Engineer: The target is an anaerobic benzoate catabolism transcriptional regulator from Eubacteriales, possibly just one domain of it: MIVSEAKKIGMQIQIARKKRQLSQADLAQMVDLTPKYLSMIECGTKTPKLETLISIANALETDANSLLAGVLNTSSVVESAFFSDVIDKYQELSKRQQEKVLRLLNALITEELHEN

The starting design is a 65-residue minibinder: DEERRKLRRKKEVVEELYDAFKKMFQRFLEKYPEPTERTQRVAAIYRKILRHLTRQYNFLQRALQ

In silico complex, binder last:
Amino acid sequence: MIVSEAKKIGMQIQIARKKRQLSQADLAQMVDLTPKYLSMIECGTKTPKLETLISIANALETDANSLLAGVLNTSSVVESAFFSDVIDKYQELSKRQQEKVLRLLNALITEELHEN
Amino acid sequence: DEERRKLRRKKEVVEELYDAFKKMFQRFLEKYPEPTERTQRVAAIYRKILRHLTRQYNFLQRALQ
């Protein structure tokens, strides 16, 4: 079974929550979420946005890096929030500008082959 | 409603980006079939981008359910 990054983050949140002896309802109230939405985050069916992750980390008196410990070698949650913002900005570009950005990105990616 | 329309449009953009990077990766593998340290680093970049796009797609699809 492949464990998704969302499941890894959710497990870290659950571990930290249980260390503080808080229920899901307690934590959800502290971060202004519904208990159902927090349960989805802990089970990995929802990935928290960066702002939500920070709120959870603050409420649990830990840092976001501790919640990302299960994904340190992938760093997927912070990267996913960044990617979402990049996609939003890309969406605002004209089709011609979008094609130019993709060409430039591809050239940058393949430049690794030609560096001395 | 308006929020759902925004999510659908973003999902379509994610699909377009995924297809574009998948084609770029396929062309890269055809041009550089021999695995070297440098080509493996480039392949890892493509795979990372496609993985993030897949996660965005799955998130958006679940939000629209």
């Amino acid at each position: 079974m492949i464990v998704s990054e969302a499941k890894k983050i959710g497990m870290q949140i659950q571990i930290a929550r249980k260390k503080r002896q808080l229920s899901q309802a307690d934590l959800a109230q502290m971060v202004d979420l519904t208990p159902k939405y927090l349960s989805m985050i802990e089970c990995g069916t929802k990935t928290p946005k960066l702002e939500t992750l920070i709120s959870i980390a603050n409420a649990l008196e830990t840092d976001a890096n501790s919640l990302l410990a299960g994904v340190l070698n992938t760093s997927s949650v912070v990267e996913s929030a960044f990617f979402s913002d990049v996609i939003d900005k890309y969406q605002e570009l004209s089709k011609r500008q979008q094609e130019k950005v993709l060409r430039l990105l591809n050239a940058l990616i393949t430049e690794e082959l030609h560096e001395n | 409603d308006e929020e759902r329309r925004k999510l659908r449009r973003k999902k379509e953009v994610v699909e377009e980006l995924y297809d574009a990077f998948k084609k770029m990766f396929q062309r890269f593998l055809e041009k550089y079939p021999e695995p070297t340290e440098r080509t493996q680093r480039v392949a890892a970049i493509y795979r990372k981008i496609l993985r993030h796009l897949t996660r965005q797609y799955n998130f958006l699809q679940r939000a629209l359910q």

What is the site like?

Analyst: It is mostly helical, mixing hydrophobic and charged side chains, with a loop around target T47. The two-helix binder starts without a reliable placement. Every structure and binding outcome here is computed, not measured.

Engineer: Does K22A/Q26N/Q56E give better predicted affinity than the start?

Analyst: Yes, better predicted affinity, and a definite pose. On binder helix 1, A22 grazes target T47 and P48, and N26 hydrogen-bonds to the T47 backbone. On helix 2, E56 rests against target S84 and I87. No mutation earns the credit alone; all three carry forward.

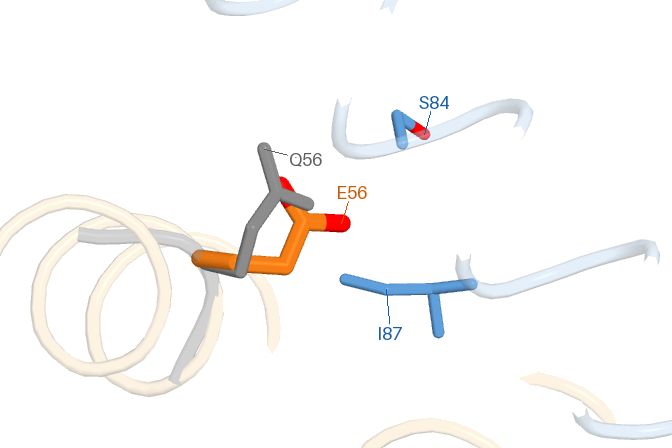
Binder Q56E beside target S84 and I87, the old binder overlaid on the new pose, with old side chains gray, new ones orange and target residues blue. Dashes in these pictures mark polar contacts in a single prediction; the text follows the consensus of the predictions, so the two can differ.

Engineer: Could R9K/Y46R/L50H tighten the modelled hold?

Analyst: No, it is predicted to be far looser, with no dependable pose. Binder R9 and L50 made only glancing contacts, but Y46 on helix 2 hydrogen-bonded to target N106 and lay against I109. Arginine probably suits that partly hydrophobic spot poorly.

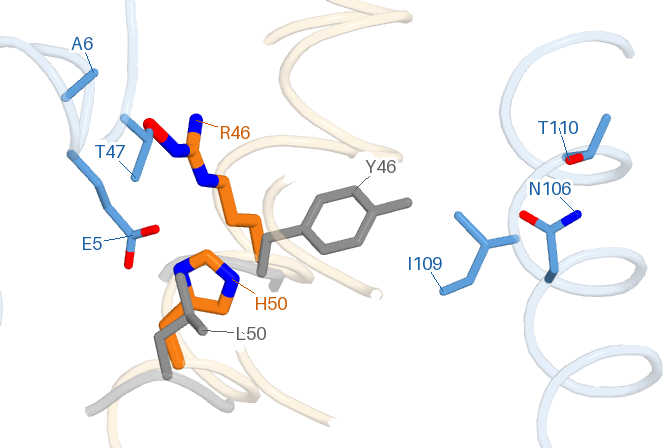
Binder Y46R/L50H with target T47, N106 and I109.

Engineer: Is A22R/A44L/H52F predicted to be a poorer binder than the best design so far?

Analyst: Yes, poorer in the prediction, and its placement is uncertain. Binder A22 and A44 skimmed target T47 and E5 respectively, so larger residues may crowd them. H52, on helix 2, also gives up its modelled fit against target E79 and F83.

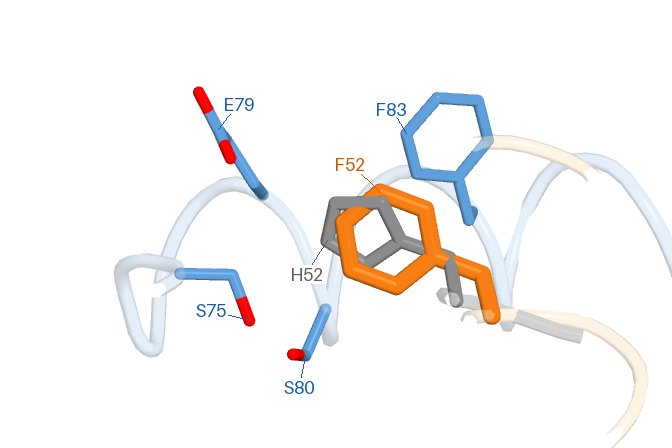
Binder H52F with target E79, S80 and F83.

Engineer: Might K10L/N26W/A44H be expected to bind more poorly?

Analyst: Yes, far poorer binding is expected, without a settled pose. Binder K10, on helix 1, formed a salt bridge with target D88 and a hydrogen bond to S84; leucine can do neither. Bulky tryptophan may also disrupt binder N26's bond to the target loop.

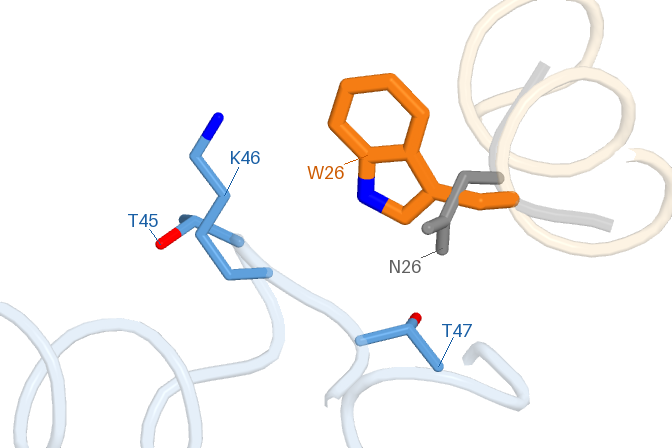
Binder N26W with target T45, K46 and T47.

Engineer: In predicted binding, is R9F/A20P/A44V an improvement or a regression?

Analyst: A large predicted regression, with no trustworthy pose. The old residues only brushed target Q91, L102 and E5, so lost contacts explain little. Proline may distort binder helix 1.

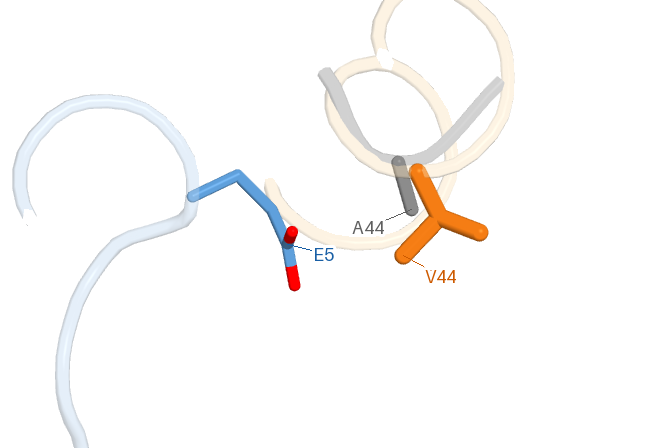
Binder A44V with target E5.

Engineer: Does Y32L/R41K/L50A give better predicted affinity?

Analyst: No, much poorer predicted affinity, and no clear placement. Y32 in the binder's loop leaned on target L113, and R41 on helix 2 paired with target E112. Lysine keeps the charge but has less reach. The smaller residues at 32 and 50 may matter too.

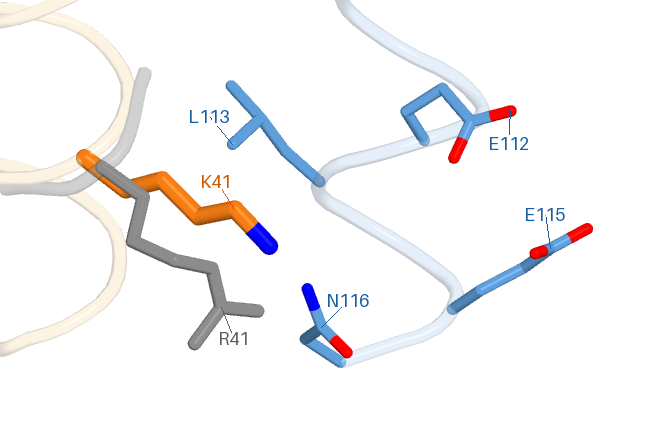
Binder R41K with target E112, L113 and E115.

Engineer: Could R38V/H52T/E56F tighten the modelled hold?

Analyst: No, a looser hold is predicted, and the pose is unresolved. Along binder helix 2, R38 met target L113 and N116, H52 met E79 and F83, and E56 met S84 and I87. Valine and threonine branch near the backbone, which may weaken that helix.

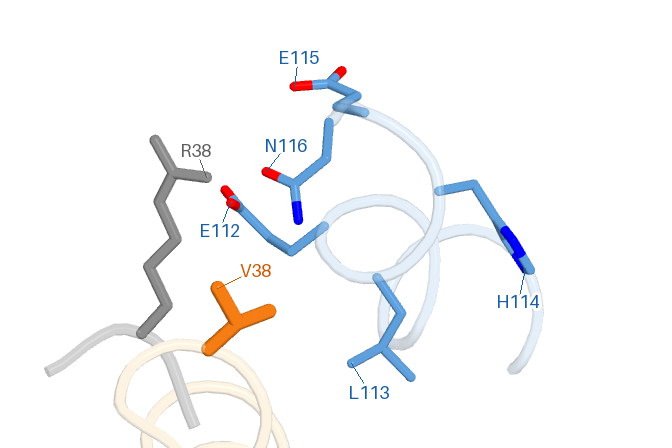
Binder R38V with target E112, L113 and N116.

Engineer: Is R9E/V13E/F25L predicted to be a poorer binder?

Analyst: Yes, far poorer in the model, with no reliable pose. On helix 1, binder V13 sat against target Y90 and Q91, and F25 against T47. The new glutamates may be unwelcome beside that aromatic ring and near acidic target D88.

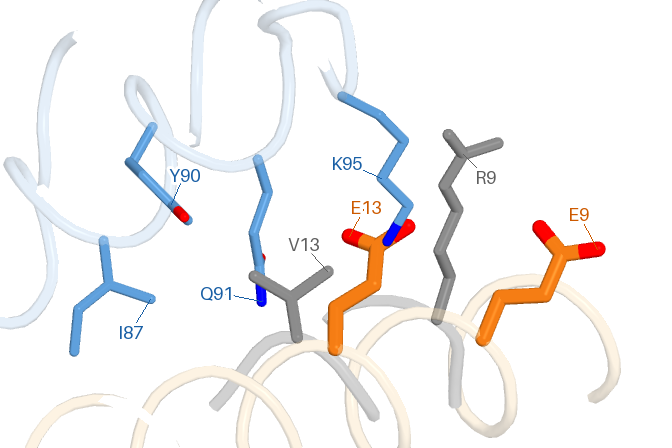
Binder V13E/R9E with target I87, Y90 and Q91.

Engineer: Might M24F/R38A/R55I be expected to bind more poorly?

Analyst: No; it is predicted to bind better, and all three stay. On helix 1, F24 keeps methionine's contact with target N106 and adds L102, plausibly improving hydrophobic packing. A38 retains target L113 but drops N116, while I55 makes the same faint contacts as arginine. Binder R41 trades its salt bridge with target E112 for a bond to that residue's backbone.

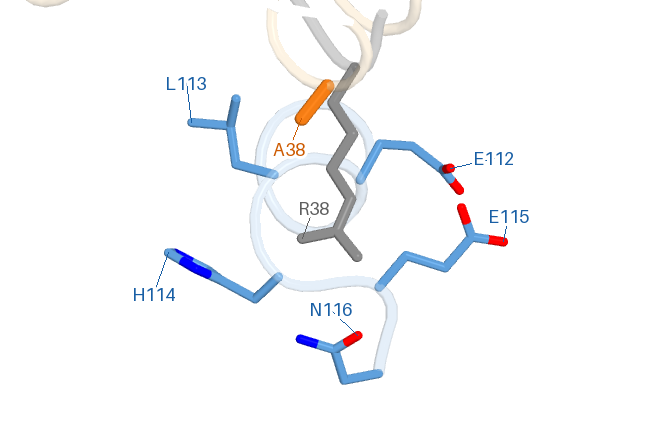
Binder R38A with target E112, L113 and N116.

Engineer: In predicted binding, is E16P/Y32M/R41E an improvement or a regression?

Analyst: A large predicted regression. Binder M32 loses the contact with target L113, and E41 loses the backbone bond to E112, perhaps repelled by its acidic side chain. Position 16 has no lasting contact either way, though proline could bend helix 1.

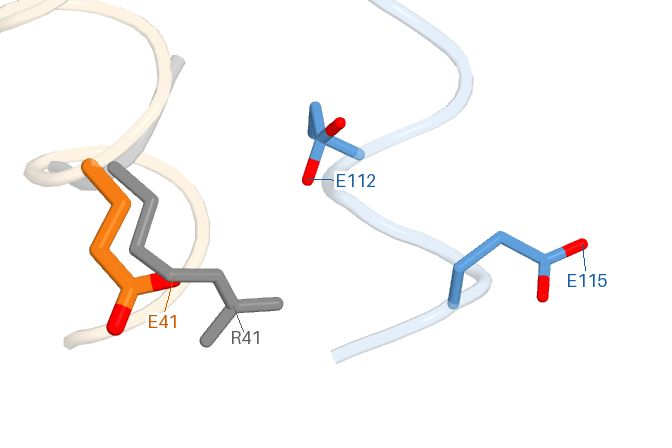
Binder R41E with target E112 and E115.

Engineer: Does R9S/L29Q/H52L give better predicted affinity?

Analyst: Yes, better predicted affinity, so this becomes the best design so far. Binder S9 hydrogen-bonds to target Q91, which arginine merely grazed. Q29, on helix 1, exchanges leucine's packing on target A6 for a bond to the G44 backbone. L52 keeps target E79 and F83 and adds S80. Any of these could outweigh the few contacts lost elsewhere.

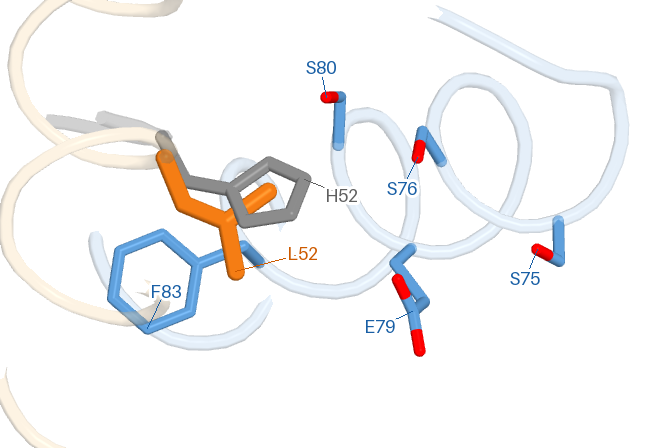
Binder H52L with target E79, S80 and F83.

Engineer: Could F21D/R41F/Y46F tighten the modelled hold?

Analyst: No, a far looser hold is predicted, with no firm pose. F21, on helix 1, nestled against target L102 and L105, a hydrophobic patch likely hostile to aspartate. The new phenylalanines cannot make binder R41's bonds to the target backbone or Y46's bond to target N106.

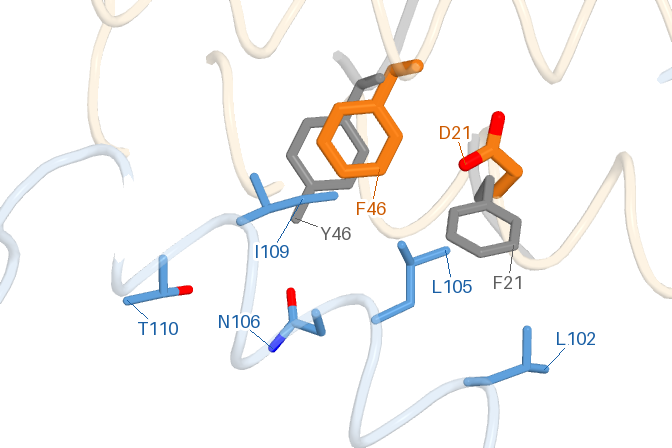
Binder Y46F/F21D with target L102, L105, N106 and I109.

Engineer: Is L17K/N26A/E56K predicted to be a poorer binder?

Analyst: Yes, much poorer in the model, and its placement is unclear. L17, on helix 1, lay among target I87, Y90 and L102, where burying a charge is probably costly. The mutations also remove binder N26's side-chain amide by target T47 and reverse the charge of binder E56, which bonded to target S84.

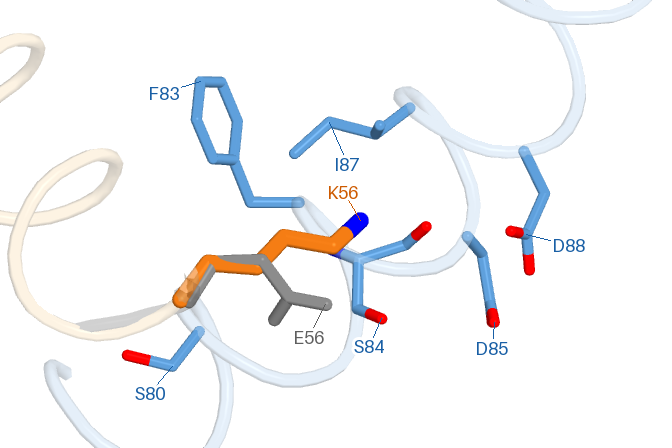
Binder E56K with target S84, I87 and D88, the variant overlaid on the earlier design's pose.

Engineer: Might K10E/F28Y/Y46W be expected to bind more poorly?

Analyst: Yes, far poorer binding is expected, with no credible pose. Binder E10 would put a negative charge where lysine paired with target D88. W46 lacks the hydroxyl suited to target N106, and Y28 adds polarity where phenylalanine on helix 1 touched target L113.

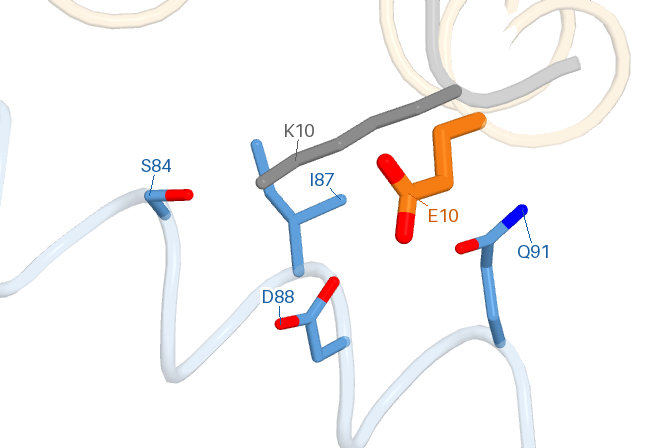
Binder K10E with target S84, I87 and D88.

Engineer: In predicted binding, is V13T/L17K/Y18H an improvement or a regression?

Analyst: A large predicted regression, again without a dependable pose. These helix 1 residues covered target I87, Y90 and L102, with binder Y18 against target K49 and L50. Each replacement is more polar, which probably undermines that packing.

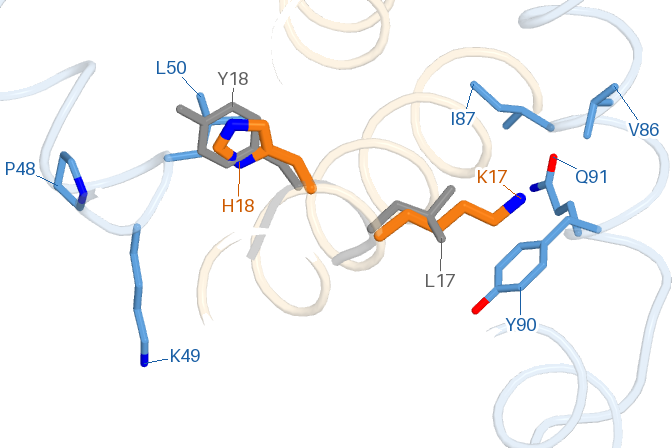
Binder Y18H/L17K with target K49, L50, I87 and Y90, the variant overlaid on the earlier design's pose.

Engineer: Does F28Y/R47K/L52Q give better predicted affinity?

Analyst: No, poorer predicted affinity. Binder Y28 moves from target L113 to T110 and H114, hydrogen-bonding to the latter. Q52 keeps only target F83, and K47 on helix 2 brushes target K8, where arginine had no stable contact. Binder T39 and V42 also lose packing, so the new bond apparently fails to compensate.

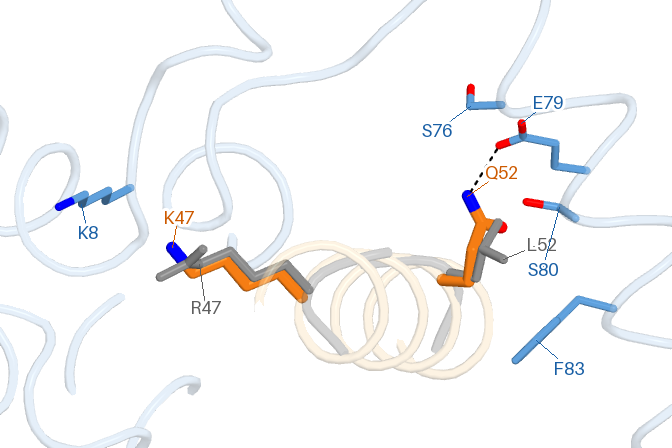
Binder L52Q/R47K with target K8, E79, S80 and F83.

Engineer: Could A38G/K48R/R51A tighten the modelled hold?

Analyst: Yes, a tighter hold is predicted, and all three are kept. On helix 2, R48 preserves the salt bridge with target E79. A51 settles against target V71, which arginine only skimmed, perhaps because a small residue fits more closely. G38 touches target L113 less than alanine did, so its contacts don't explain the gain.

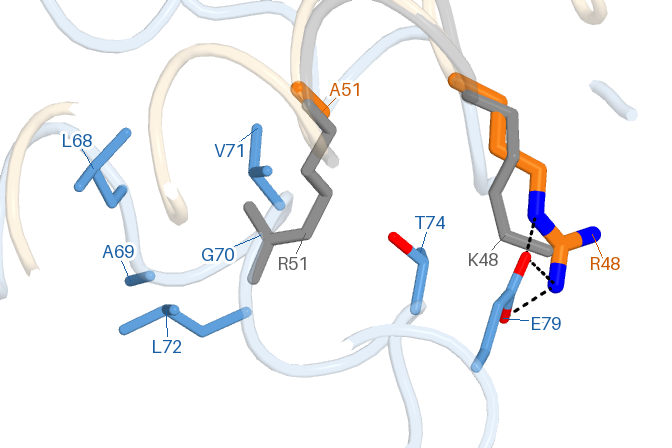
Binder R51A/K48R with target V71, L72 and E79.

Engineer: Which design is best overall?

Analyst: That last one, with a confident interface and far better predicted binding than the start: DEERRKLRSKKEVVEELYDAFAKFFNRFQEKYPEPTEGTQRVAAIYRRILALLTIEYNFLQRALQ

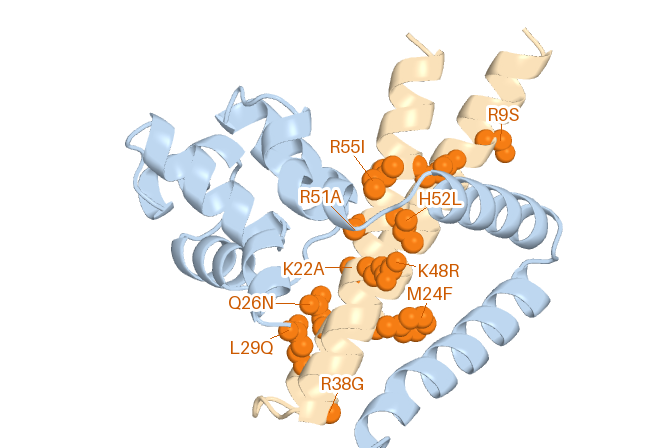
The final complex, target pale blue and binder pale orange, with side chains that differ from the start as orange spheres.

Engineer: What does this target want from a binder?

Analyst: Mutations came in groups, so individual preferences are inferences. The predictions favor a hydrophobic helix 1 face: binder V13, L17, F21, F24 and F28 along target I87, Y90, L102, L105 and L113. On helix 2, they favor binder Y46 against target N106 and I109, L52 against F83, and a small residue at 51 beside V71.

They also favor matched polar partners: binder K10 with target D88, R48 with E79, R41 with the E112 and E115 backbone, S9 with Q91, E56 with S84, and N26 and Q29 with the backbone of the G44–T47 loop.

The predictions argue against charged or polar residues on the hydrophobic face, charge reversals at binder 10, 41 or 56, replacing Y46, enlarging A22 or A44, and proline within helix 1.